Shaping a nanobody against an ArsR family regulator

A lone tryptophan sits on a strand of our target, an ArsR family transcriptional regulator, near helices carrying a mix of greasy, polar and charged side chains.

Target sequence: MEKEVKVLKALAHPIRLKIIKKLSHGELCVCKLSEDVEFTQSNLSQHLRILKDAEILKARKEGMWTYYSITNNKILDIISMIENLK

Starting nanobody: EVQLLESGGGLVQPGGSLRLSCAASGRTSGIVFMAWFRQAPGKERELVSEINRKGRTNYADSVKGRFTISRDNSKNTLYLQMNSLKPEDTAVYYCNALQFGPDDDISYWGQGTLVTVSS

Predicted structure:
Amino acid sequence: MEKEVKVLKALAHPIRLKIIKKLSHGELCVCKLSEDVEFTQSNLSQHLRILKDAEILKARKEGMWTYYSITNNKILDIISMIENLK
Amino acid sequence: EVQLLESGGGLVQPGGSLRLSCAASGRTSGIVFMAWFRQAPGKERELVSEINRKGRTNYADSVKGRFTISRDNSKNTLYLQMNSLKPEDTAVYYCNALQFGPDDDISYWGQGTLVTVSS
Repeated sequence: MEKEVKVLKALAHPIRLKIIKKLSHGELCVCKLSEDVEFTQSNLSQHLRILKDAEILKARKEGMWTYYSITNNKILDIISMIENLK
Repeated sequence: EVQLLESGGGLVQPGGSLRLSCAASGRTSGIVFMAWFRQAPGKERELVSEINRKGRTNYADSVKGRFTISRDNSKNTLYLQMNSLKPEDTAVYYCNALQFGPDDDISYWGQGTLVTVSS
């Protein structure tokens, strides 16, 4: 129950949904994620932390950059089902 | 490790101008945002301006139209052009860089440079 609530809380933000959608096609470096005009220093760091803490995203370092990816693609199915609610 | 070295602070009369510089060195890879903060005596540190890798900027309302942040990626240097200075701008100005990491994000801070605006 606690994990499910944590995941639902992490999804309940338009910026976090946008981040997940950007990663739907694969891993991206934080440099690429940060290019979106909606992200400021404080909000990007905070949102990525929330998504990592909920285990929706994972991060790895390669060379000079940190890369983010979706931990389990079933999260995309959940988001799609929500989008299809009528 | 990232080292930030500020310069350009000083004493200036109201209406004057100063240009602050911040040289970044070390493992500067992974820095996505750079910023200027300031702390006036007896007050909390506040954001003055920030800039991302593509050059998008944000400013505190109190400095809009008077201050301009910019960066030179080839020199790893951040600038703050401060025009039309007011006594209220008196503060220690700090350079800041945010580096994203796999476990934790790390903020780096310079030692600060004092700006005093007085007649």

All structures and binding effects here come from computation, not experiment. Numbering runs sequentially along each chain, without an antibody scheme. Mutations are always in the nanobody, and each trial is compared with the working design, the best so far.

What does S29→E + D105→L do? These CDR1 and CDR3 residues have no known partners, because the starting design has no reliable pose.

Result: Predicted affinity is lower. There is still no dependable pose to explain why.

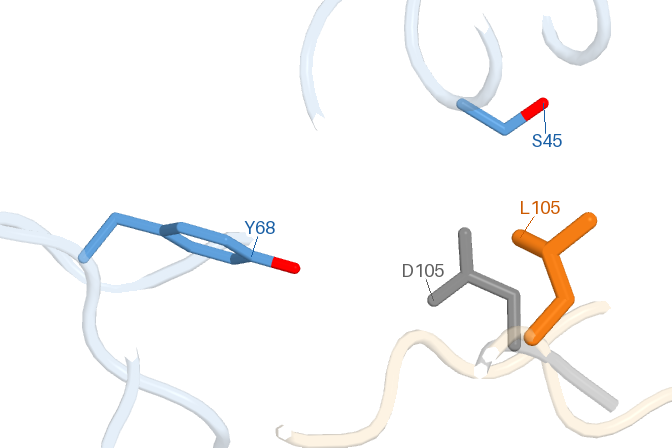
D105→L near target S45 and Y68, with the old side chain gray, the new one orange and target residues blue. These views use one predicted model apiece and draw its polar contacts as dashes; only those that persist from model to model count as bonds in the text.

How about G101→E + D105→S? Both lie in CDR3, with no established contacts.

Result: Predicted affinity increases, and this becomes the working design. A pose emerges in which E101 forms a salt bridge with target K61 and S105 hydrogen-bonds to target S45. Pairing opposite charges plausibly helps, though neither mutation is tested alone.

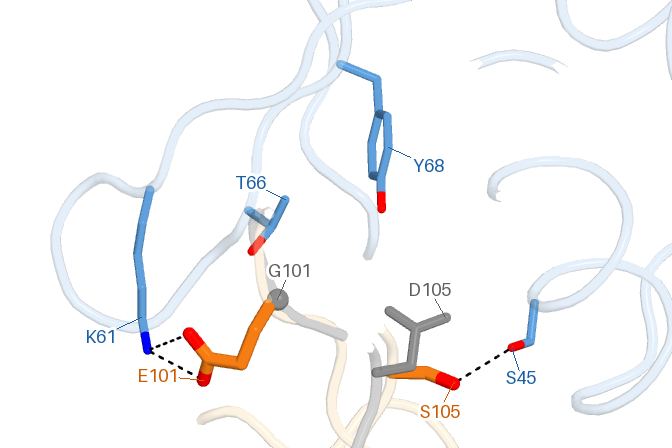
G101→E + D105→S with target S45, K61, T66 and Y68.

What follows from S29→G + P102→E? S29 rests against target M64. P102 lies along target A59, R60, K61 and T66, its backbone hydrogen-bonding to target K52.

Result: The pair is predicted to weaken binding. G29 only grazes M64, and E102 gains a hydrogen bond to the K61 backbone but leaves A59 and T66. Lost packing may outweigh the new bond.

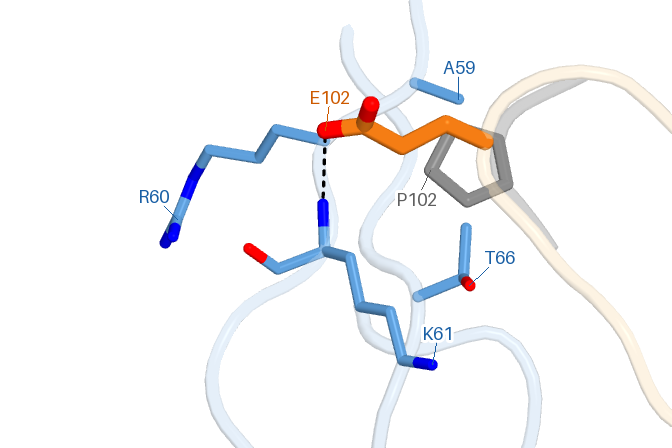
P102→E with target A59, R60, K61 and T66.

What happens with F33→R + S105→E? F33, in CDR1, contacts target S34, T40, Q41 and L44, while S105 bonds to target S45.

Result: Predicted affinity decreases sharply, and no reliable pose remains. Arginine may suit this partly greasy patch poorly, though E105 could also contribute.

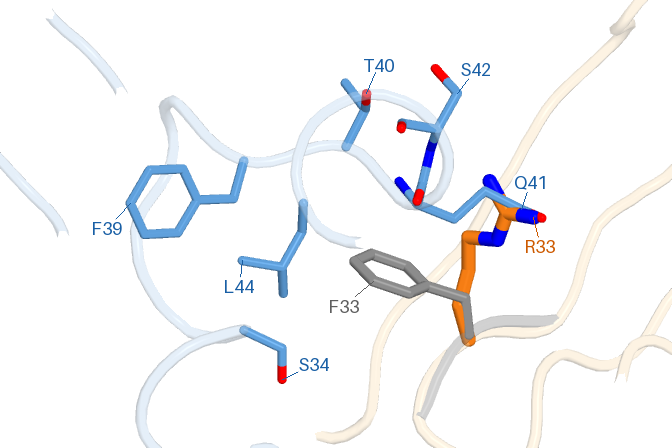
F33→R overlaid on the earlier pose, with target S34, T40, Q41 and L44.

And V32→A + R53→W? V32 in CDR1 and R53 in CDR2 both lean on the target's tryptophan, W65.

Result: This is predicted to strengthen binding, and both mutations carry forward. W53 packs against W65, while A32 shifts to target V30. Nanobody G30 gains a backbone hydrogen bond with target M64, although nanobody N96 loses its bond to target Q41. An aromatic partner may suit W65, with the smaller alanine making room.

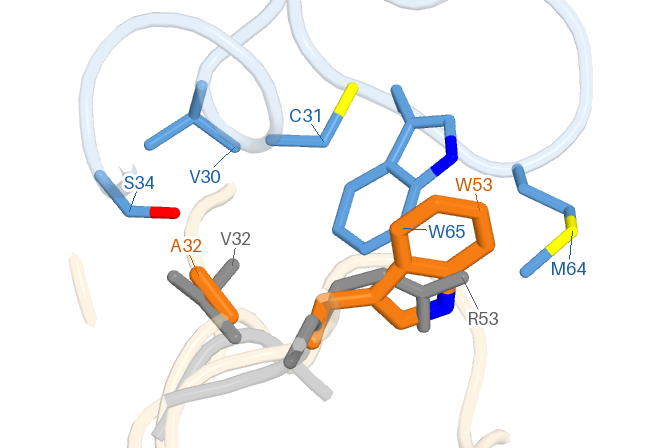
V32→A + R53→W with target V30, C31, M64 and W65.

Where does P102→V + D103→V lead? P102 now touches target A59, R60 and K61 and bonds to target K52, which D103 just brushes.

Result: Predicted affinity is lower. V102 keeps those contacts and V103 adds a backbone bond to K52, so contacts do not explain the decline. Proline's rigidity or aspartate's charge may matter.

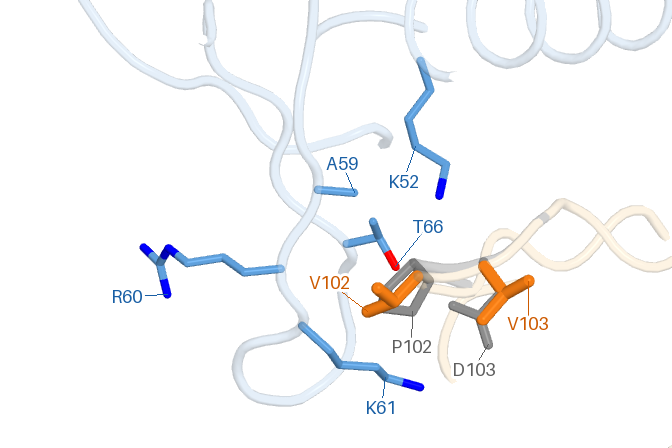
P102→V + D103→V with target K52, A59, R60 and K61.

What about S29→R + F33→I? S29 touches target M64 and hydrogen-bonds to target K61. F33 occupies its patch by target Q41 and L44.

Result: Predicted affinity is far lower, with no trustworthy pose. Isoleucine may fill the patch poorly, and arginine could be repelled by K61.

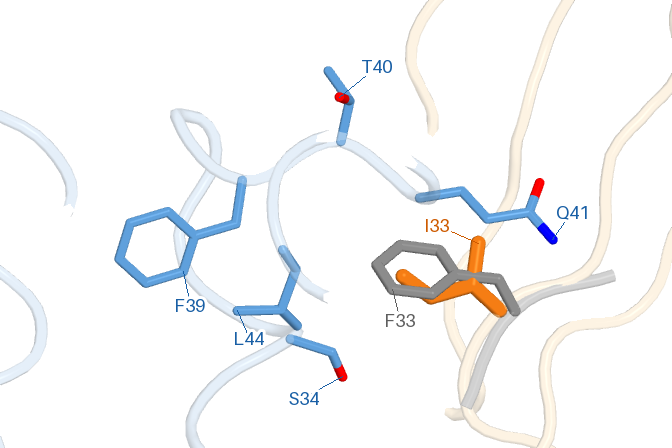
F33→I with target S34, T40, Q41 and L44.

How does R56→K + D103→Q fare? R56, in CDR2, touches target V37 and hydrogen-bonds to the backbone of target S34, D36 and F39. D103 skims target K52.

Result: Predicted affinity decreases. K56 keeps V37 but loses those bonds, while Q103 adds a backbone bond to K52 and nanobody P102 reaches target T66. Lysine probably cannot reproduce the spread of hydrogen bonds that arginine offers.

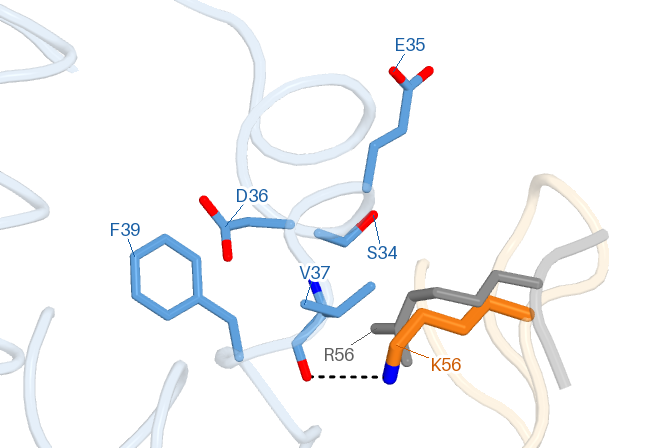
R56→K with target S34, D36, V37 and F39.

What comes of R27→G + F33→L + W53→I + R56→L? R27 has no steady partner, F33 sits by target Q41, W53 meets target W65, and R56 bonds to the target backbone.

Result: The set is predicted to weaken binding greatly, leaving no credible pose. Two aromatic rings and a hydrogen-bond donor go together, so the cause cannot be isolated.

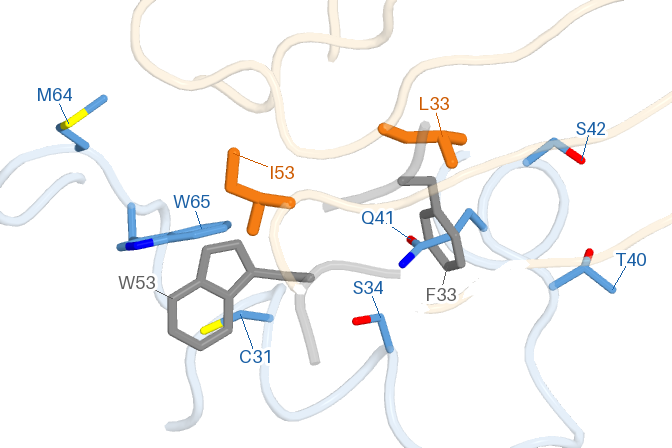
F33→L + W53→I with target C31, S34, Q41 and W65.

What does F33→I + R56→K bring? F33 spans target S34, T40, Q41 and L44, and R56 holds the backbone around target V37.

Result: Predicted affinity falls steeply. I33 gains a backbone bond to Q41 but loses T40 and L44, and K56 moves to target E35. Nanobody N52 also loses its bond to target S34, though nanobody L98 picks up target S45. Similar chemistry apparently does not guarantee a similar fit.

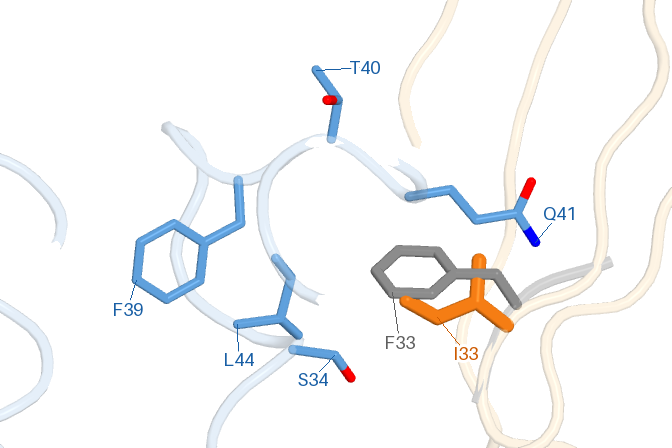
F33→I with target S34, T40, Q41 and L44.

And G30→P + F33→W? G30 shares a backbone hydrogen bond with target M64, while F33 nestles against target Q41 and its neighbors.

Result: Predicted affinity is much lower. W33 keeps the same partners. P30 packs against target M64 and W65 but, lacking an amide hydrogen, cannot donate a backbone bond. Nanobody N96 regains Q41, yet nanobody A32 and F100 lose target V30 and L44, respectively. Either proline or the larger ring may disturb the fit.

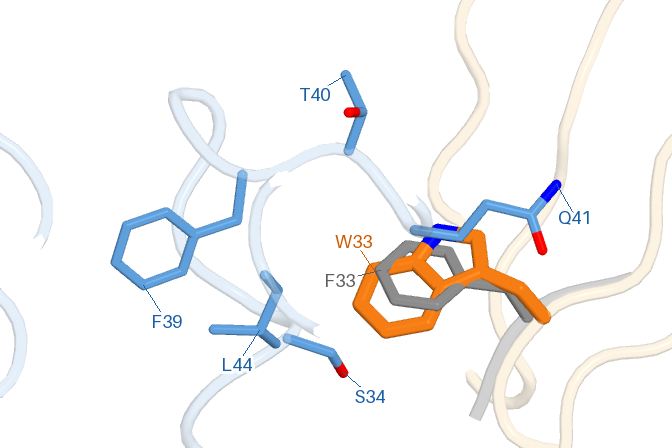
F33→W with target S34, T40, Q41 and L44.

What happens with G30→V + I31→M + G55→N + S105→D? G30 bonds to target M64, I31 grazes target W65, G55 has no steady partner, and S105 barely reaches target S45.

Result: Predicted affinity is higher, and all four join the working design. D105 hydrogen-bonds to S45, while the other three make no steady contact. Nanobody A32 moves from target V30 to W65, and nanobody F33 trades target T40 and L44 for V30 and W65. The gain may reflect the S45 bond, this repacking or both.

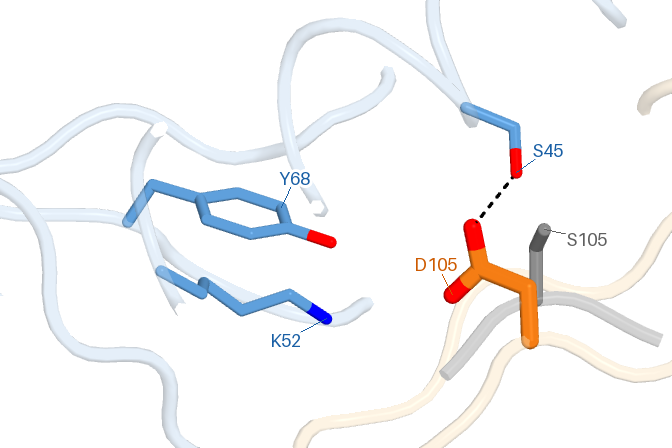
S105→D with target S45, K52 and Y68.

How about E50→G + F100→S? E50, in CDR2, touches target T40 and Q41, bonding to the latter's backbone. F100, in CDR3, packs among target V30, L44, S45 and L48, with a backbone bond to target T66.

Result: Predicted affinity decreases dramatically, and the pose becomes unreliable. Smaller side chains likely strip away both a polar anchor and hydrophobic packing.

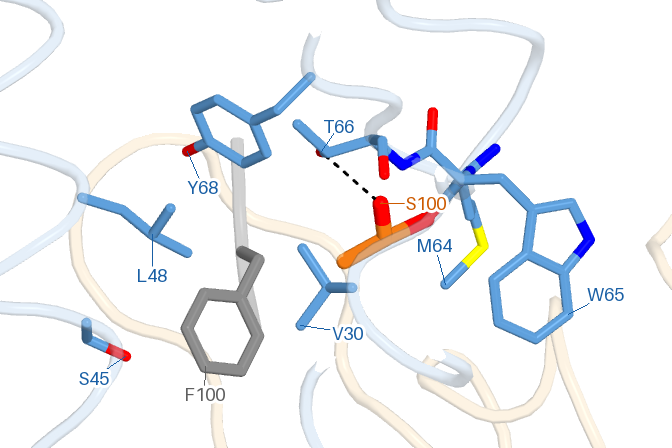
F100→S with target V30, S45, L48 and T66.

What does E50→H + P102→Q do? E50 bonds to target Q41, while P102 lines target A59, R60, K61 and T66 and bonds to target K52.

Result: These are predicted to weaken binding severely, with no dependable pose. Histidine may not replace glutamate's hydrogen bond, and glutamine may loosen CDR3.

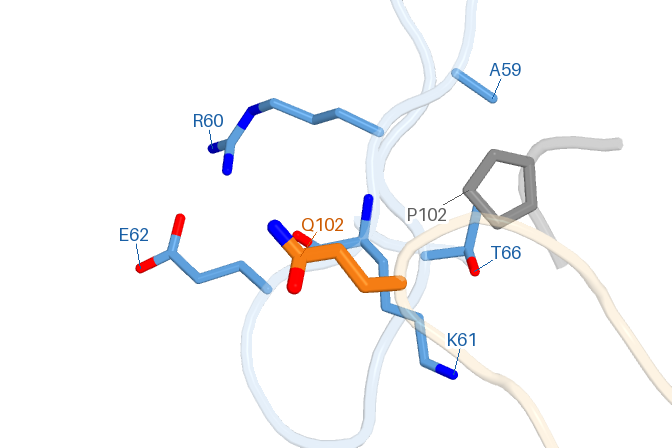
P102→Q overlaid on the earlier pose, with target A59, R60, K61 and T66.

Where does K54→G + D105→S lead? K54, in CDR2, forms a salt bridge with target E35, and D105 bonds to target S45.

Result: Predicted affinity is far lower. G54 makes no steady contact, and nanobody E101 loses its backbone bond to target K52. S105 still bonds to S45, which makes the missing salt bridge the likelier cause.

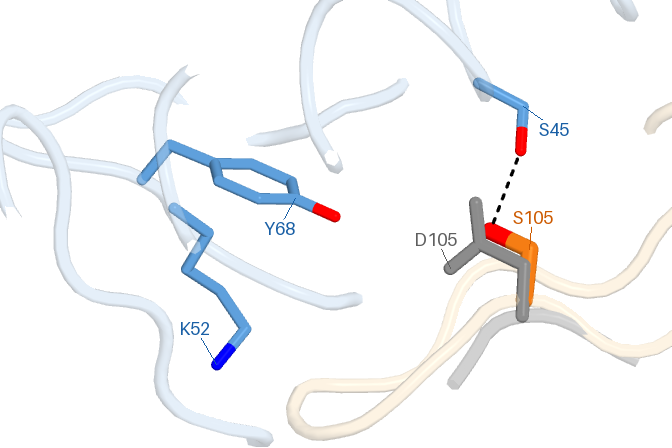
D105→S with target S45, K52 and Y68.

What about A32→V + W53→R + E101→G + D104→Y? A32 and W53 touch target W65, and W53 also packs against and bonds to target C31. E101 and D104 form salt bridges with target K61 and R49, respectively.

Result: Predicted affinity decreases heavily, and no convincing pose survives. Removing an aromatic contact and both salt bridges probably costs too much.

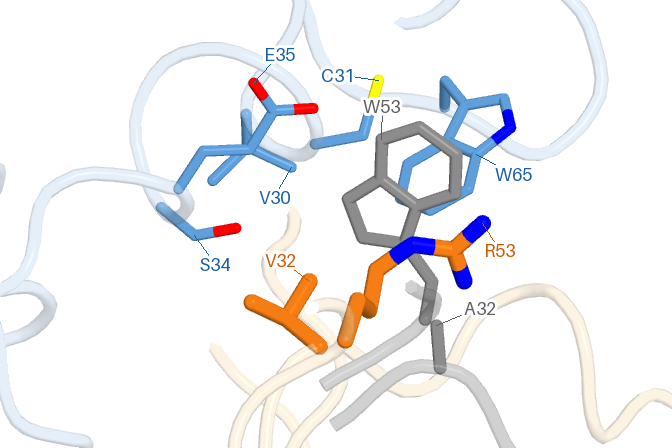
A32→V + W53→R with target V30, C31 and W65.

The best design overall comes from the twelfth trial and differs from the start by G30→V + I31→M + V32→A + R53→W + G55→N + G101→E. Its predicted affinity is far higher, though the modelled interface is only moderately certain.

Final nanobody: EVQLLESGGGLVQPGGSLRLSCAASGRTSVMAFMAWFRQAPGKERELVSEINWKNRTNYADSVKGRFTISRDNSKNTLYLQMNSLKPEDTAVYYCNALQFEPDDDISYWGQGTLVTVSS

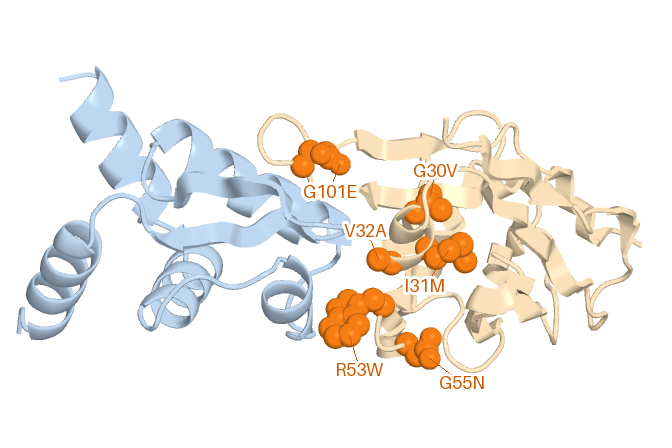
The final complex, with the target pale blue, the nanobody pale orange and side chains that differ from the start as orange spheres.

So what does this target want? Mutations came in groups, so each preference is an inference. The predictions favor aromatic packing: nanobody F33 and W53 against target W65, with a small A32 alongside, and nanobody F100 among target V30, L44 and L48. They also favor complementary charges, with nanobody E101, D104 and K54 facing target K61, R49 and E35, respectively. Nanobody E50 and R56 supply hydrogen bonds to the target backbone, D105 reaches target S45, and rigid P102 lies along the strand.

The predictions argue against stripping those charges or shrinking those rings. Even conservative swaps deserve caution, since every variant replacing nanobody F33, E50, R56 or P102 has lower predicted affinity.